Engineer: A methionine in a loop stands out at this site on our target, a polymerase nucleotidyl transferase domain-containing protein from Candidatus Woesearchaeota.

The target is: MILNKYALLLEQFLEDYERRVHGRELTSTIPLSQKAIALSLRELEDLHVLVSEPKGTIKQYMLNRHNTSVPDLLAIAEMGRKLRFLDEHLFARPLSATSGMCVLHGSYAKAEQTRQSDLDILIIGSREKMPEHIMGIPLHPISLSEPEYVRMLQKKDRFAAGILINHIILSGAERYTRLAWRHWYGFD

The starting 65-residue minibinder is: MSLDELIARLAAHYRYLRERARRARDDGDDDDDAETWARWEREAVVMFRDLLFDPDARRRFRRLL

Here is the predicted structure of the unmutated complex.
């Protein structure tokens, strides 16, 4: 709610860091006028957060892969999604205290949950025991070390790839976005 | 979720974590980590404090413990 317009724009890249966007397509998903979106994209380009190139008669924007501050800005955008999720799903707040990276996936992350849905979480970089449920909702944890998760991404494992493109980061967003950055842009 | 339902769920979850933390301290279960369960209990206390700052809600919560 108190997040700025730039974080909302950067949220558009969280499922695909290689996404290319133009301002008009974002008017249906971001609660800003077309003019505010266009101005904000130009401002992010001026700050070297985005770069642009022409595609036909339109200007496409993409993340500046050479700007080492962009992963931290993406982590702020991930935290914005986390805060909105926790506002809607108050019961999940205790999961913010999870050691390591706590990554929600499955039906809750897709907003497709039913009353019978479990909370599906991936814990990266911690083997700490988890509660069996959170405020009466069954918790379904999977634990991986960071090297295990990275290796699964490198091998194009369907589970790991699914996490990358559909998730809510409940803890450890800064570290997660650095892992994702290395994955998308091909460097260790 | 109504306030009454929230209070009841918070109380039930706190009792659950308190019992798990007690077991981990007292029983010496090799599969349990006493510090881990103490941490989950502490985080629940912090969360309840943040959610139930209203004195009436806190009183109702305490009656369910």
């Amino acid at each position: 709610m108190i997040l700025n317009k730039y974080a909302l724009l950067l949220e558009q890249f969280l499922e695909d860091y290689e996404r290319r966007v133009h301002g008009r397509e974002l008017t249906s998903t971001i609660p800003l006028s077309q003019k505010a979106i266009a101005l904000s994209l130009r401002e992010l380009e001026d700050l070297h957060v985005l770069v642009s190139e022409p595609k036909g008669t339109i200007k496409q924007y993409m993340l500046n892969r050479h700007n080492t501050s962009v992963p931290d800005l993406l982590a702020i955008a991930e935290m914005g999604r986390k805060l909105r999720f926790l506002d809607e799903h108050l019961f999940a707040r205790p999961l913010s205290a999870t050691s390591g990276m706590c990554v929600l996936h499955g039906s809750y992350a897709k907003a497709e949950q039913t009353r019978q849905s479990d909370l599906d979480i991936l814990i990266i970089g911690s083997r700490e025991k988890m509660p069996e449920h959170i405020m009466g909702i069954p918790l379904h944890p999977i634990s991986l070390s960071e090297p295990e998760y990275v290796r699964m991404l490198q091998k194009k494992d369907r589970f790991a790839a699914g996490i990358l493109i559909n998730h809510i980061i409940l803890s450890g967003a800064e570290r997660y976005t650095r892992l994702a950055w290395r994955h998308w842009y091909g460097f260790d | 979720m109504s306030l009454d339902e929230l209070i009841a769920r918070l109380a039930a979850h706190y009792r659950y974590l308190r019992e798990r933390a007690r077991r981990a301290r007292d029983d010496g279960d090799d599969d349990d980590d006493a510090e881990t369960w103490a941490r989950w209990e502490r985080e629940a206390v912090v969360m309840f404090r943040d959610l139930l700052f209203d004195p009436d809600a806190r009183r109702r919560f305490r009656r369910l413990l």

Analyst: That is target Met135. Binder helix 1 follows its loop from Pro131 onward, while helix 2 reaches target Glu128 and a helical patch around Pro94 and Ala97. All structures and outcomes here are computed predictions, not measurements.

Engineer: With the starting design as our template, is predicted binding increased, decreased or unchanged by p.His13Ala/p.Leu17Met?

Analyst: Greatly decreased. In helix 1, His13 rests against target Ile134 and Met135 and hydrogen-bonds to the Met135 backbone, while Leu17 touches target Pro131. The variant has no reliable placement. Alanine's side chain cannot hydrogen-bond, which may matter, but the two mutations are not separated.

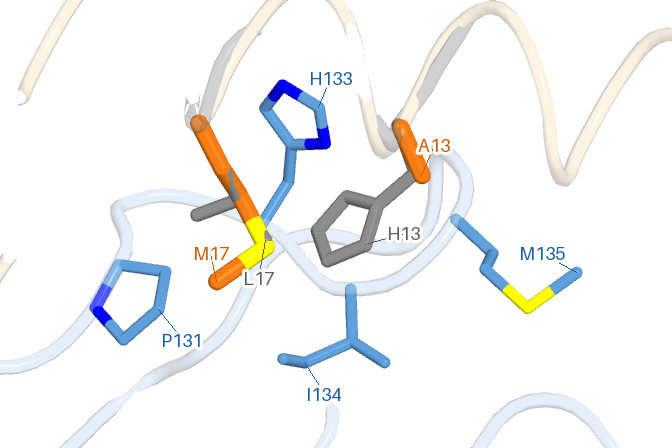
The p.His13Ala/p.Leu17Met variant is overlaid on the earlier pose near target Pro131 and Met135, with old side chains gray, new ones orange and target residues blue. Throughout, dashed lines are the polar contacts of just the one model drawn; the description keeps to bonds found in a majority of the models.

Engineer: What is the net effect of p.Thr36Asn?

Analyst: No net effect is predicted. This helix 2 position trades contact with target Glu128 for contact and a backbone hydrogen bond with Lys129. Binder Trp40 also gains contacts, yet the template keeps threonine.

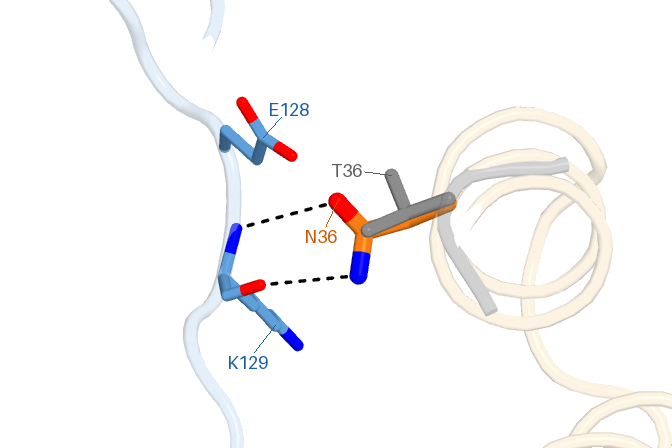
The p.Thr36Asn mutation appears beside target Glu128 and Lys129.

Engineer: Could p.Arg9Met/p.His13Val/p.Asp31Gln/p.Met47Trp weaken the interaction?

Analyst: Yes, it is predicted to weaken it severely. Binder Arg9 and His13 both hydrogen-bond to the target's Met135 backbone, which their nonpolar replacements cannot do. Met47, against target Arg93 and Pro94, also grows bulkier. No dependable complex emerges, so the cause stays uncertain.

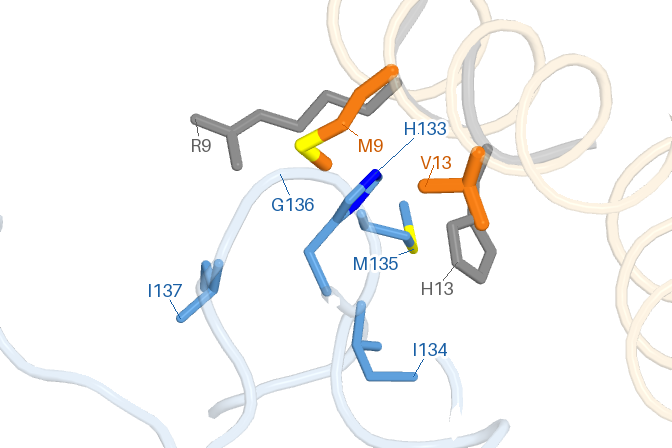
The p.Arg9Met/p.His13Val mutations are overlaid on the earlier pose along target His133 to Ile137.

Engineer: Were the binder to carry p.Tyr16Lys, how would it fare?

Analyst: Likely far worse than the template. Binder Tyr16 lies against target Pro131 and His133 and hydrogen-bonds with Glu132. With lysine, the binder finds no convincing position, suggesting that a flexible, charged chain is a poor substitute for a ring against this loop.

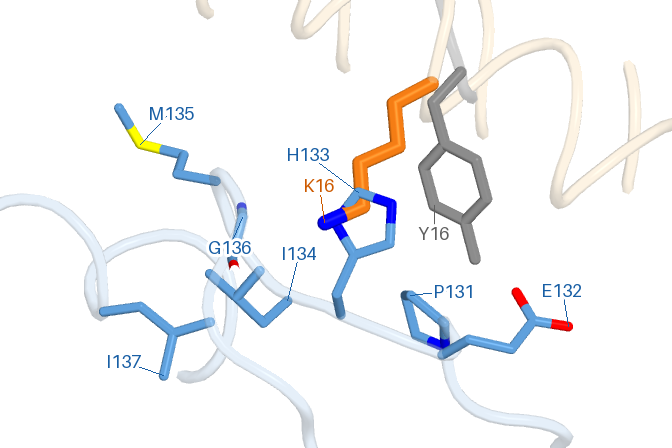
The p.Tyr16Lys variant is overlaid on the earlier pose near target Pro131, Glu132 and His133.

Engineer: Does p.Glu19Arg/p.Arg20Lys/p.Asp31Pro/p.Glu43Phe weaken or strengthen the grip?

Analyst: It sharply weakens the predicted grip. In the template, Arg20 forms a salt bridge with target Glu132 and Glu43 touches target Ala97; the other two lack steady contacts. Proline might disturb helix 2, but the variant's placement is too uncertain to assign blame.

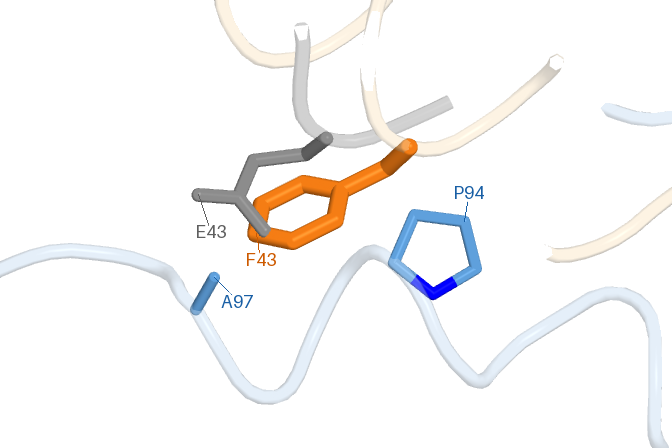
The p.Glu43Phe mutation appears with target Pro94 and Ala97.

Engineer: Any binding penalty from p.His13Tyr/p.Glu43Phe?

Analyst: Yes, a large predicted penalty. Tyr13 hydrogen-bonds to the target backbone at His133 instead of Met135. Phe43 covers target Pro94 and Ala97, while binder Arg39 loses its bond to the Ala97 backbone. The added packing may not repay those displaced bonds, though either mutation could be responsible.

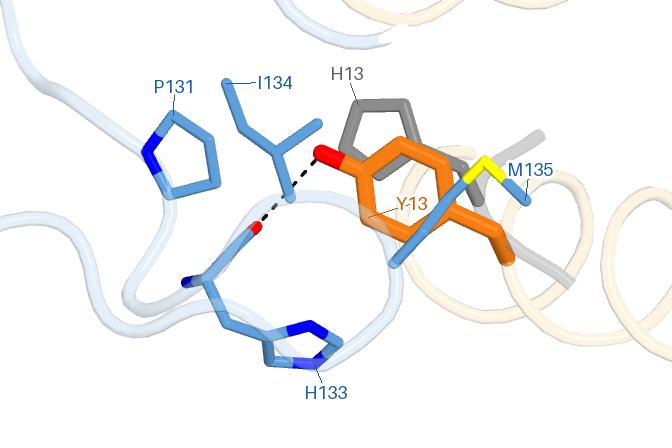
The p.His13Tyr mutation appears with target His133, Ile134 and Met135.

Engineer: How would you classify binding with p.Thr36His?

Analyst: Decreased, by prediction. Binder His36 keeps touching target Glu128 and adds contact and a backbone hydrogen bond with Lys129. These contacts do not explain the loss.

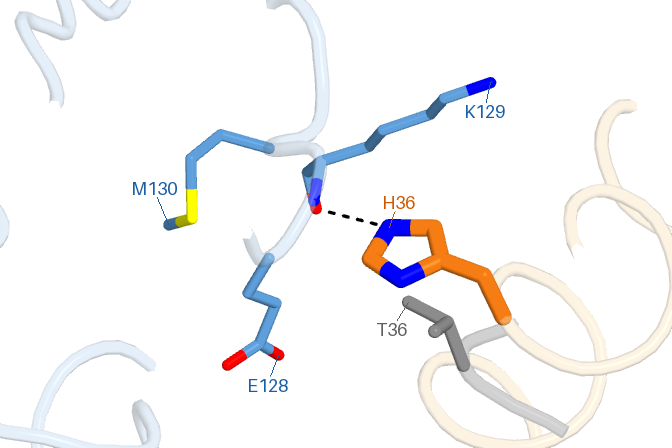
The p.Thr36His mutation appears beside target Glu128, Lys129 and Met130.

Engineer: What is the net result of p.Arg9Trp/p.Trp40Asp?

Analyst: A large net loss in predicted binding. Binder Trp40 spreads from helix 2 over target Thr98, Met130 and Pro131, a largely nonpolar surface that small, charged aspartate probably suits poorly. The arginine that bonds to the target's Met135 backbone goes too, and no credible arrangement remains.

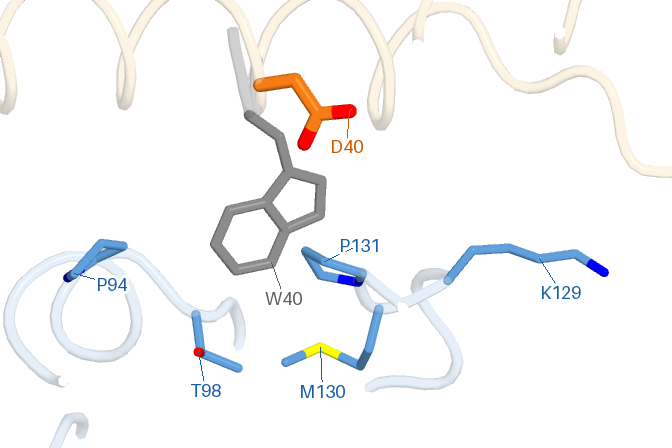
The p.Trp40Asp mutation is overlaid on the earlier pose near target Thr98, Met130 and Pro131.

Engineer: Could p.Leu10Tyr/p.Trp37Tyr/p.Arg39Gln/p.Met47Arg weaken binding?

Analyst: Yes, weakening is expected. The binder shifts, and Arg47 takes over the salt bridge to target Glu128 from position 39. Tyr37 gains a backbone bond to target Glu132 but lacks tryptophan's contact with Met130. Binder Glu43 also ends up near Glu128, where like charges may repel.

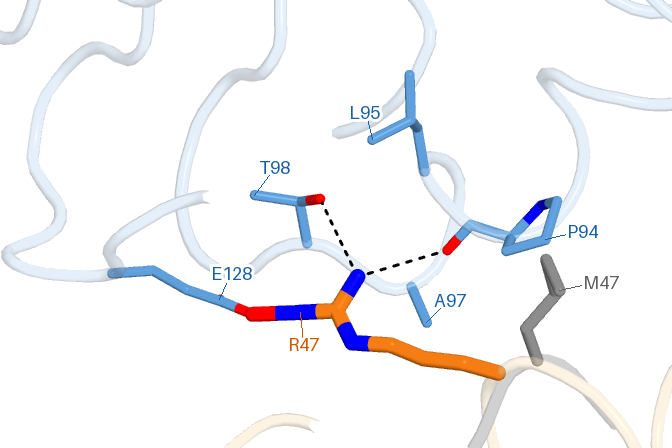
The p.Met47Arg mutation appears near target Pro94 and Glu128, with the old binder overlaid on the new pose.

Engineer: How would a binder carrying p.Leu10Ala fare?

Analyst: Likely better, and it becomes the template. Leu10 in helix 1 presses on target Met135, whereas alanine only grazes it, and binder Phe48 now reaches that methionine. The smaller side chain may give Met135 room to settle between the helices.

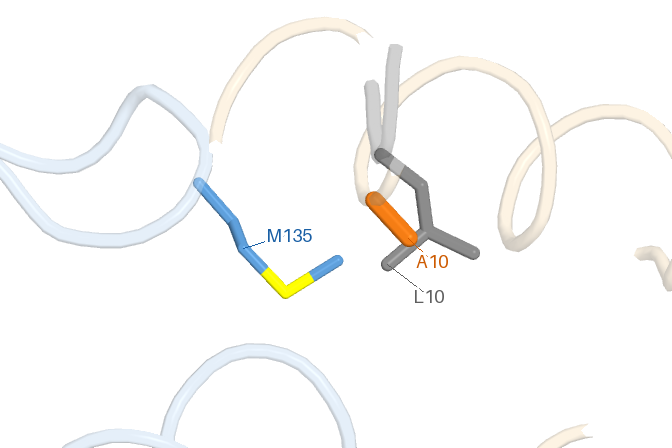
The p.Leu10Ala mutation appears beside target Met135.

Engineer: Does p.Arg39Phe/p.Met47Phe loosen or tighten the grip?

Analyst: It loosens the modelled grip greatly. Phe39 touches target Ala97 but gives up arginine's backbone bond there and its salt bridge to Glu128. Phe47 adds contact with target Leu90, while binder Trp37 loses target Met130. This step cannot separate the two mutations.

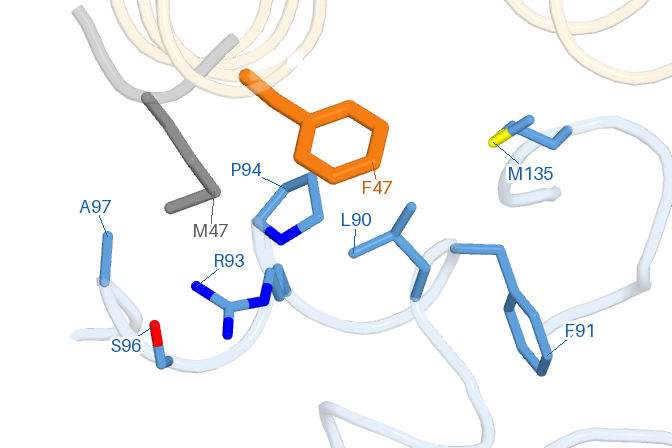
The p.Met47Phe mutation appears among target Leu90, Arg93 and Pro94.

Engineer: Any penalty from p.Leu3Glu/p.Phe48Leu?

Analyst: None; it is a predicted bonus, and both join the template. Position 3 has no steady contact either way. Phe48 lies against target Pro94 and Met135, whereas Leu48 only brushes Met135. Binder Ala10 now meets Met135, and Trp40 reaches target Pro94 and Leu95. Less bulk may allow closer seating, despite Arg20 losing its salt bridge to target Glu132, though Glu3 could contribute.

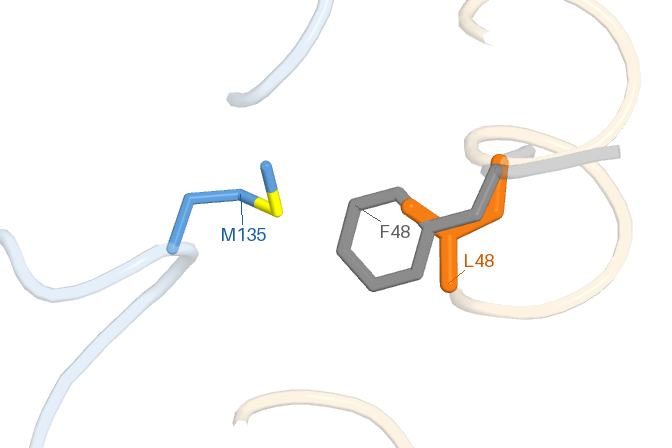
The p.Phe48Leu mutation appears near target Met135, with the old binder overlaid on the new pose.

Engineer: Is binding increased, decreased or unchanged with p.Arg39Gln/p.Glu43Val/p.Met47Phe/p.Asp50Asn?

Analyst: Greatly decreased in the prediction. Binder Arg39 and Asp50 form salt bridges with target Glu128 and Arg93, respectively, and the neutral amides lose both. Val43 keeps glutamate's contacts, while Phe47 trades target Phe91 and Pro94 for Leu90. Lost charge pairing and altered packing may both count.

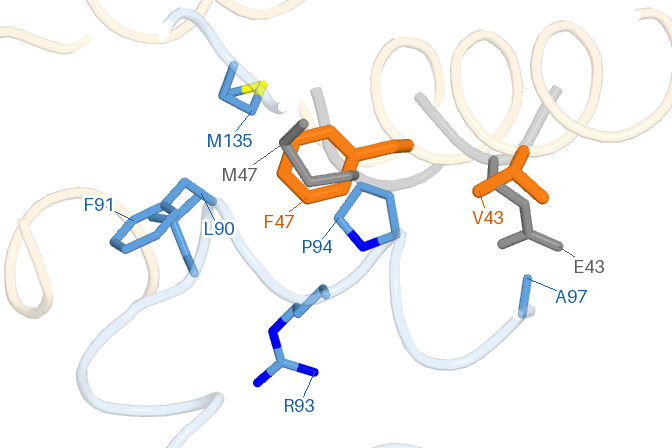
The p.Glu43Val/p.Met47Phe mutations appear with target Leu90, Pro94, Ala97 and Met135.

Engineer: What net effect comes from p.Arg9His/p.Ala10Phe/p.Tyr16Gln/p.Leu51Phe?

Analyst: A large computed loss, with no trustworthy placement. Binder positions 9, 10 and 51 all contact target Met135, so the new rings may crowd it. Tyr16's ring, which lies on target His133, also disappears.

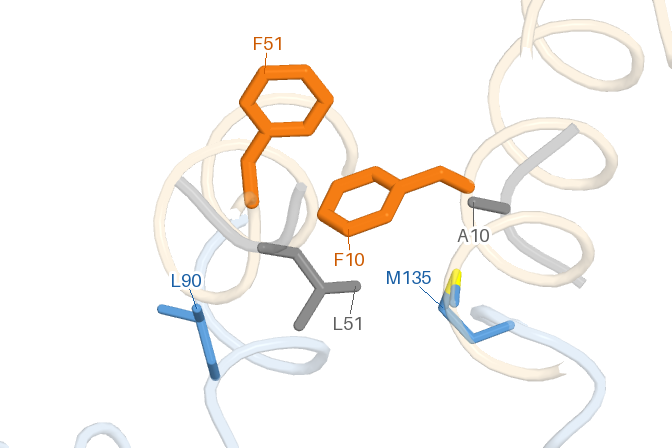
The p.Ala10Phe/p.Leu51Phe mutations are overlaid on the earlier pose near target Leu90 and Met135.

Engineer: Could p.Arg9Leu/p.Thr36Tyr/p.Arg39Phe/p.Glu43Phe weaken the interaction?

Analyst: Yes, severe weakening is expected. The arginines that bond to target Met135, Ala97 and Glu128 are replaced, and three rings arrive on one face of helix 2. Crowding is plausible, but there is no reliable complex to confirm it.

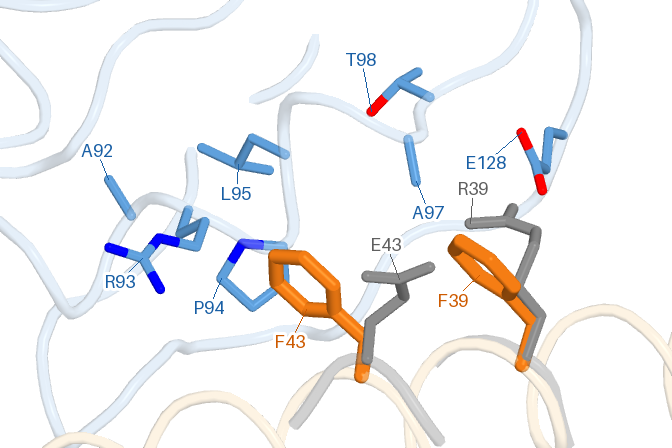
The p.Arg39Phe/p.Glu43Phe mutations are overlaid on the earlier pose near target Pro94, Ala97 and Glu128.

Engineer: How would p.Leu6Ile/p.Tyr16Lys/p.Arg39Lys/p.Leu48Phe fare against the template?

Analyst: Likely worse. Lys39 preserves arginine's bonds, and position 6 still only skims target Met135. However, Lys16 loses target Glu132 and His133, Phe48 finds no steady partner, and both Ala10's contact and His13's hydrogen bond with Met135 vanish. A poorer hold on the loop may explain it.

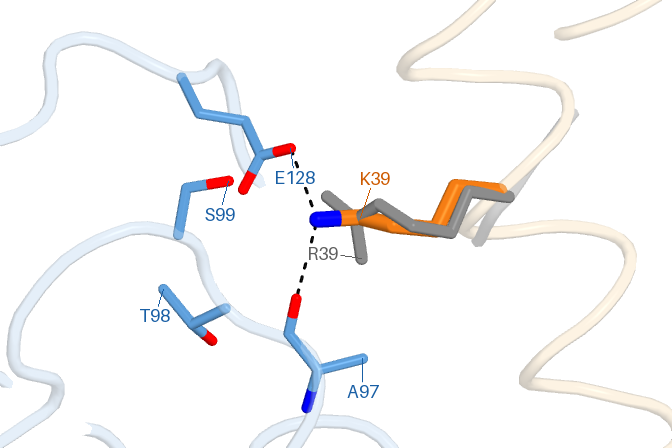
The p.Arg39Lys mutation appears with target Ala97 and Glu128.

Engineer: Does p.His13Asp weaken or strengthen the grip?

Analyst: It weakens the predicted grip. Asp13 keeps the bond to the target's Met135 backbone and adds one to His133, but no longer nestles against Met135. Binder Leu51 also loses target Leu90 and Met135. A negative charge may be costly beside this nonpolar stretch.

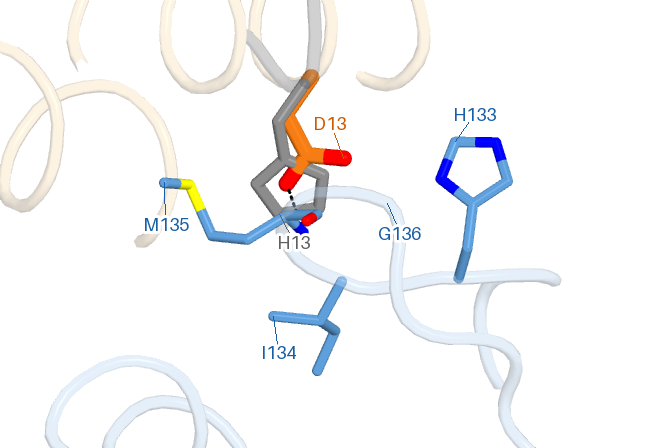
The p.His13Asp mutation appears beside target His133, Ile134 and Met135.

Engineer: Any binding penalty from p.His13Asn/p.Arg39Phe/p.Leu51Val/p.Leu64Ser?

Analyst: None; a bonus is predicted, and all four are kept. Neutral Asn13 retains both packing and the backbone bond at target Met135. Phe39 exchanges its polar bonds for contact with target Pro94 and Ala97, Val51 only grazes Met135, and Ser64 in helix 3 meets target His89. Binder Trp40 and Met47 now reach target Ile134. Since Phe39 also appears in losing steps, the combination may be what matters.

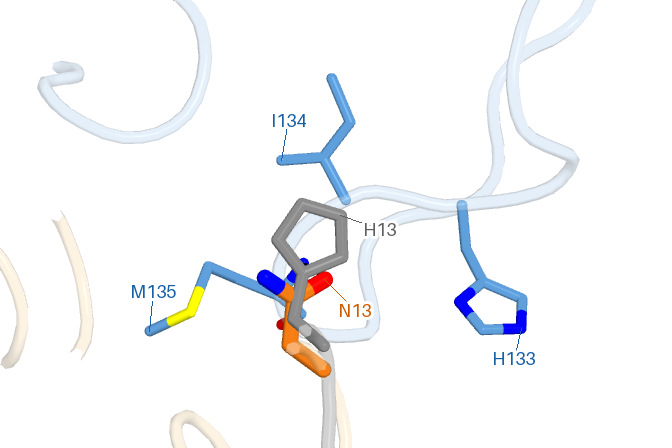
The p.His13Asn mutation appears beside target His133, Ile134 and Met135.

Engineer: Which design is best overall?

Analyst: That one, predicted to be far better than the start. It carries p.Leu3Glu/p.Leu10Ala/p.His13Asn/p.Arg39Phe/p.Phe48Leu/p.Leu51Val/p.Leu64Ser, and its interface is modelled with confidence.

Its sequence is: MSEDELIARAAANYRYLRERARRARDDGDDDDDAETWAFWEREAVVMLRDVLFDPDARRRFRRSL

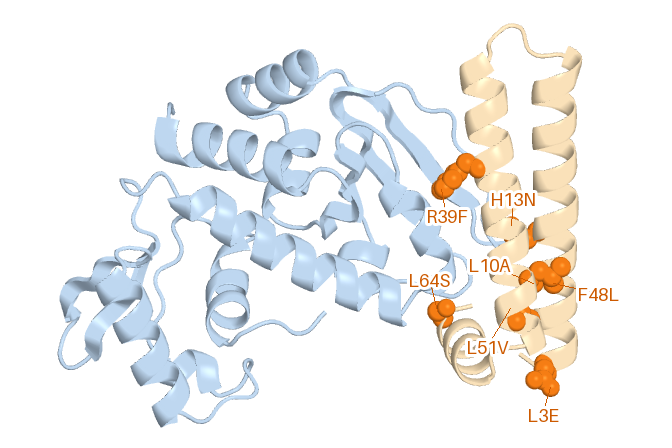
The final complex shows the target in pale blue and the binder in pale orange, with side chains that differ from the start as orange spheres.

Engineer: What does this target want from a binder?

Analyst: The predictions favor a roomy, nonpolar cradle for target Met135, with hydrogen bonds to its backbone. On binder helix 1, that means a donor such as Arg9, a small Ala10, a compact, neutral donor at 13, and aromatic Tyr16 along the loop. Only Ala10 improves the design in isolation; the smaller residues at 48 and 51 succeed in company.

On helix 2, they favor Trp37 and Trp40 over target Pro131, and flexible Met47 against target Phe91, Ile134 and Met135. Position 39 can pair with target Glu128 or cover Pro94 and Ala97, depending on its neighbors. In the best design, binder Phe61 and Leu65 add nonpolar contact with target Phe91 and Met135, while binder Asp33 and Arg60 form salt bridges with target Lys129 and Asp87, though no step tests those four.

The predictions disfavor aspartate at binder position 13, lysine at 16 and histidine at 36. Rings at 10, 43 or 47 and replacements of Arg9 or Trp40 also look best avoided, although that evidence comes only from combined mutations.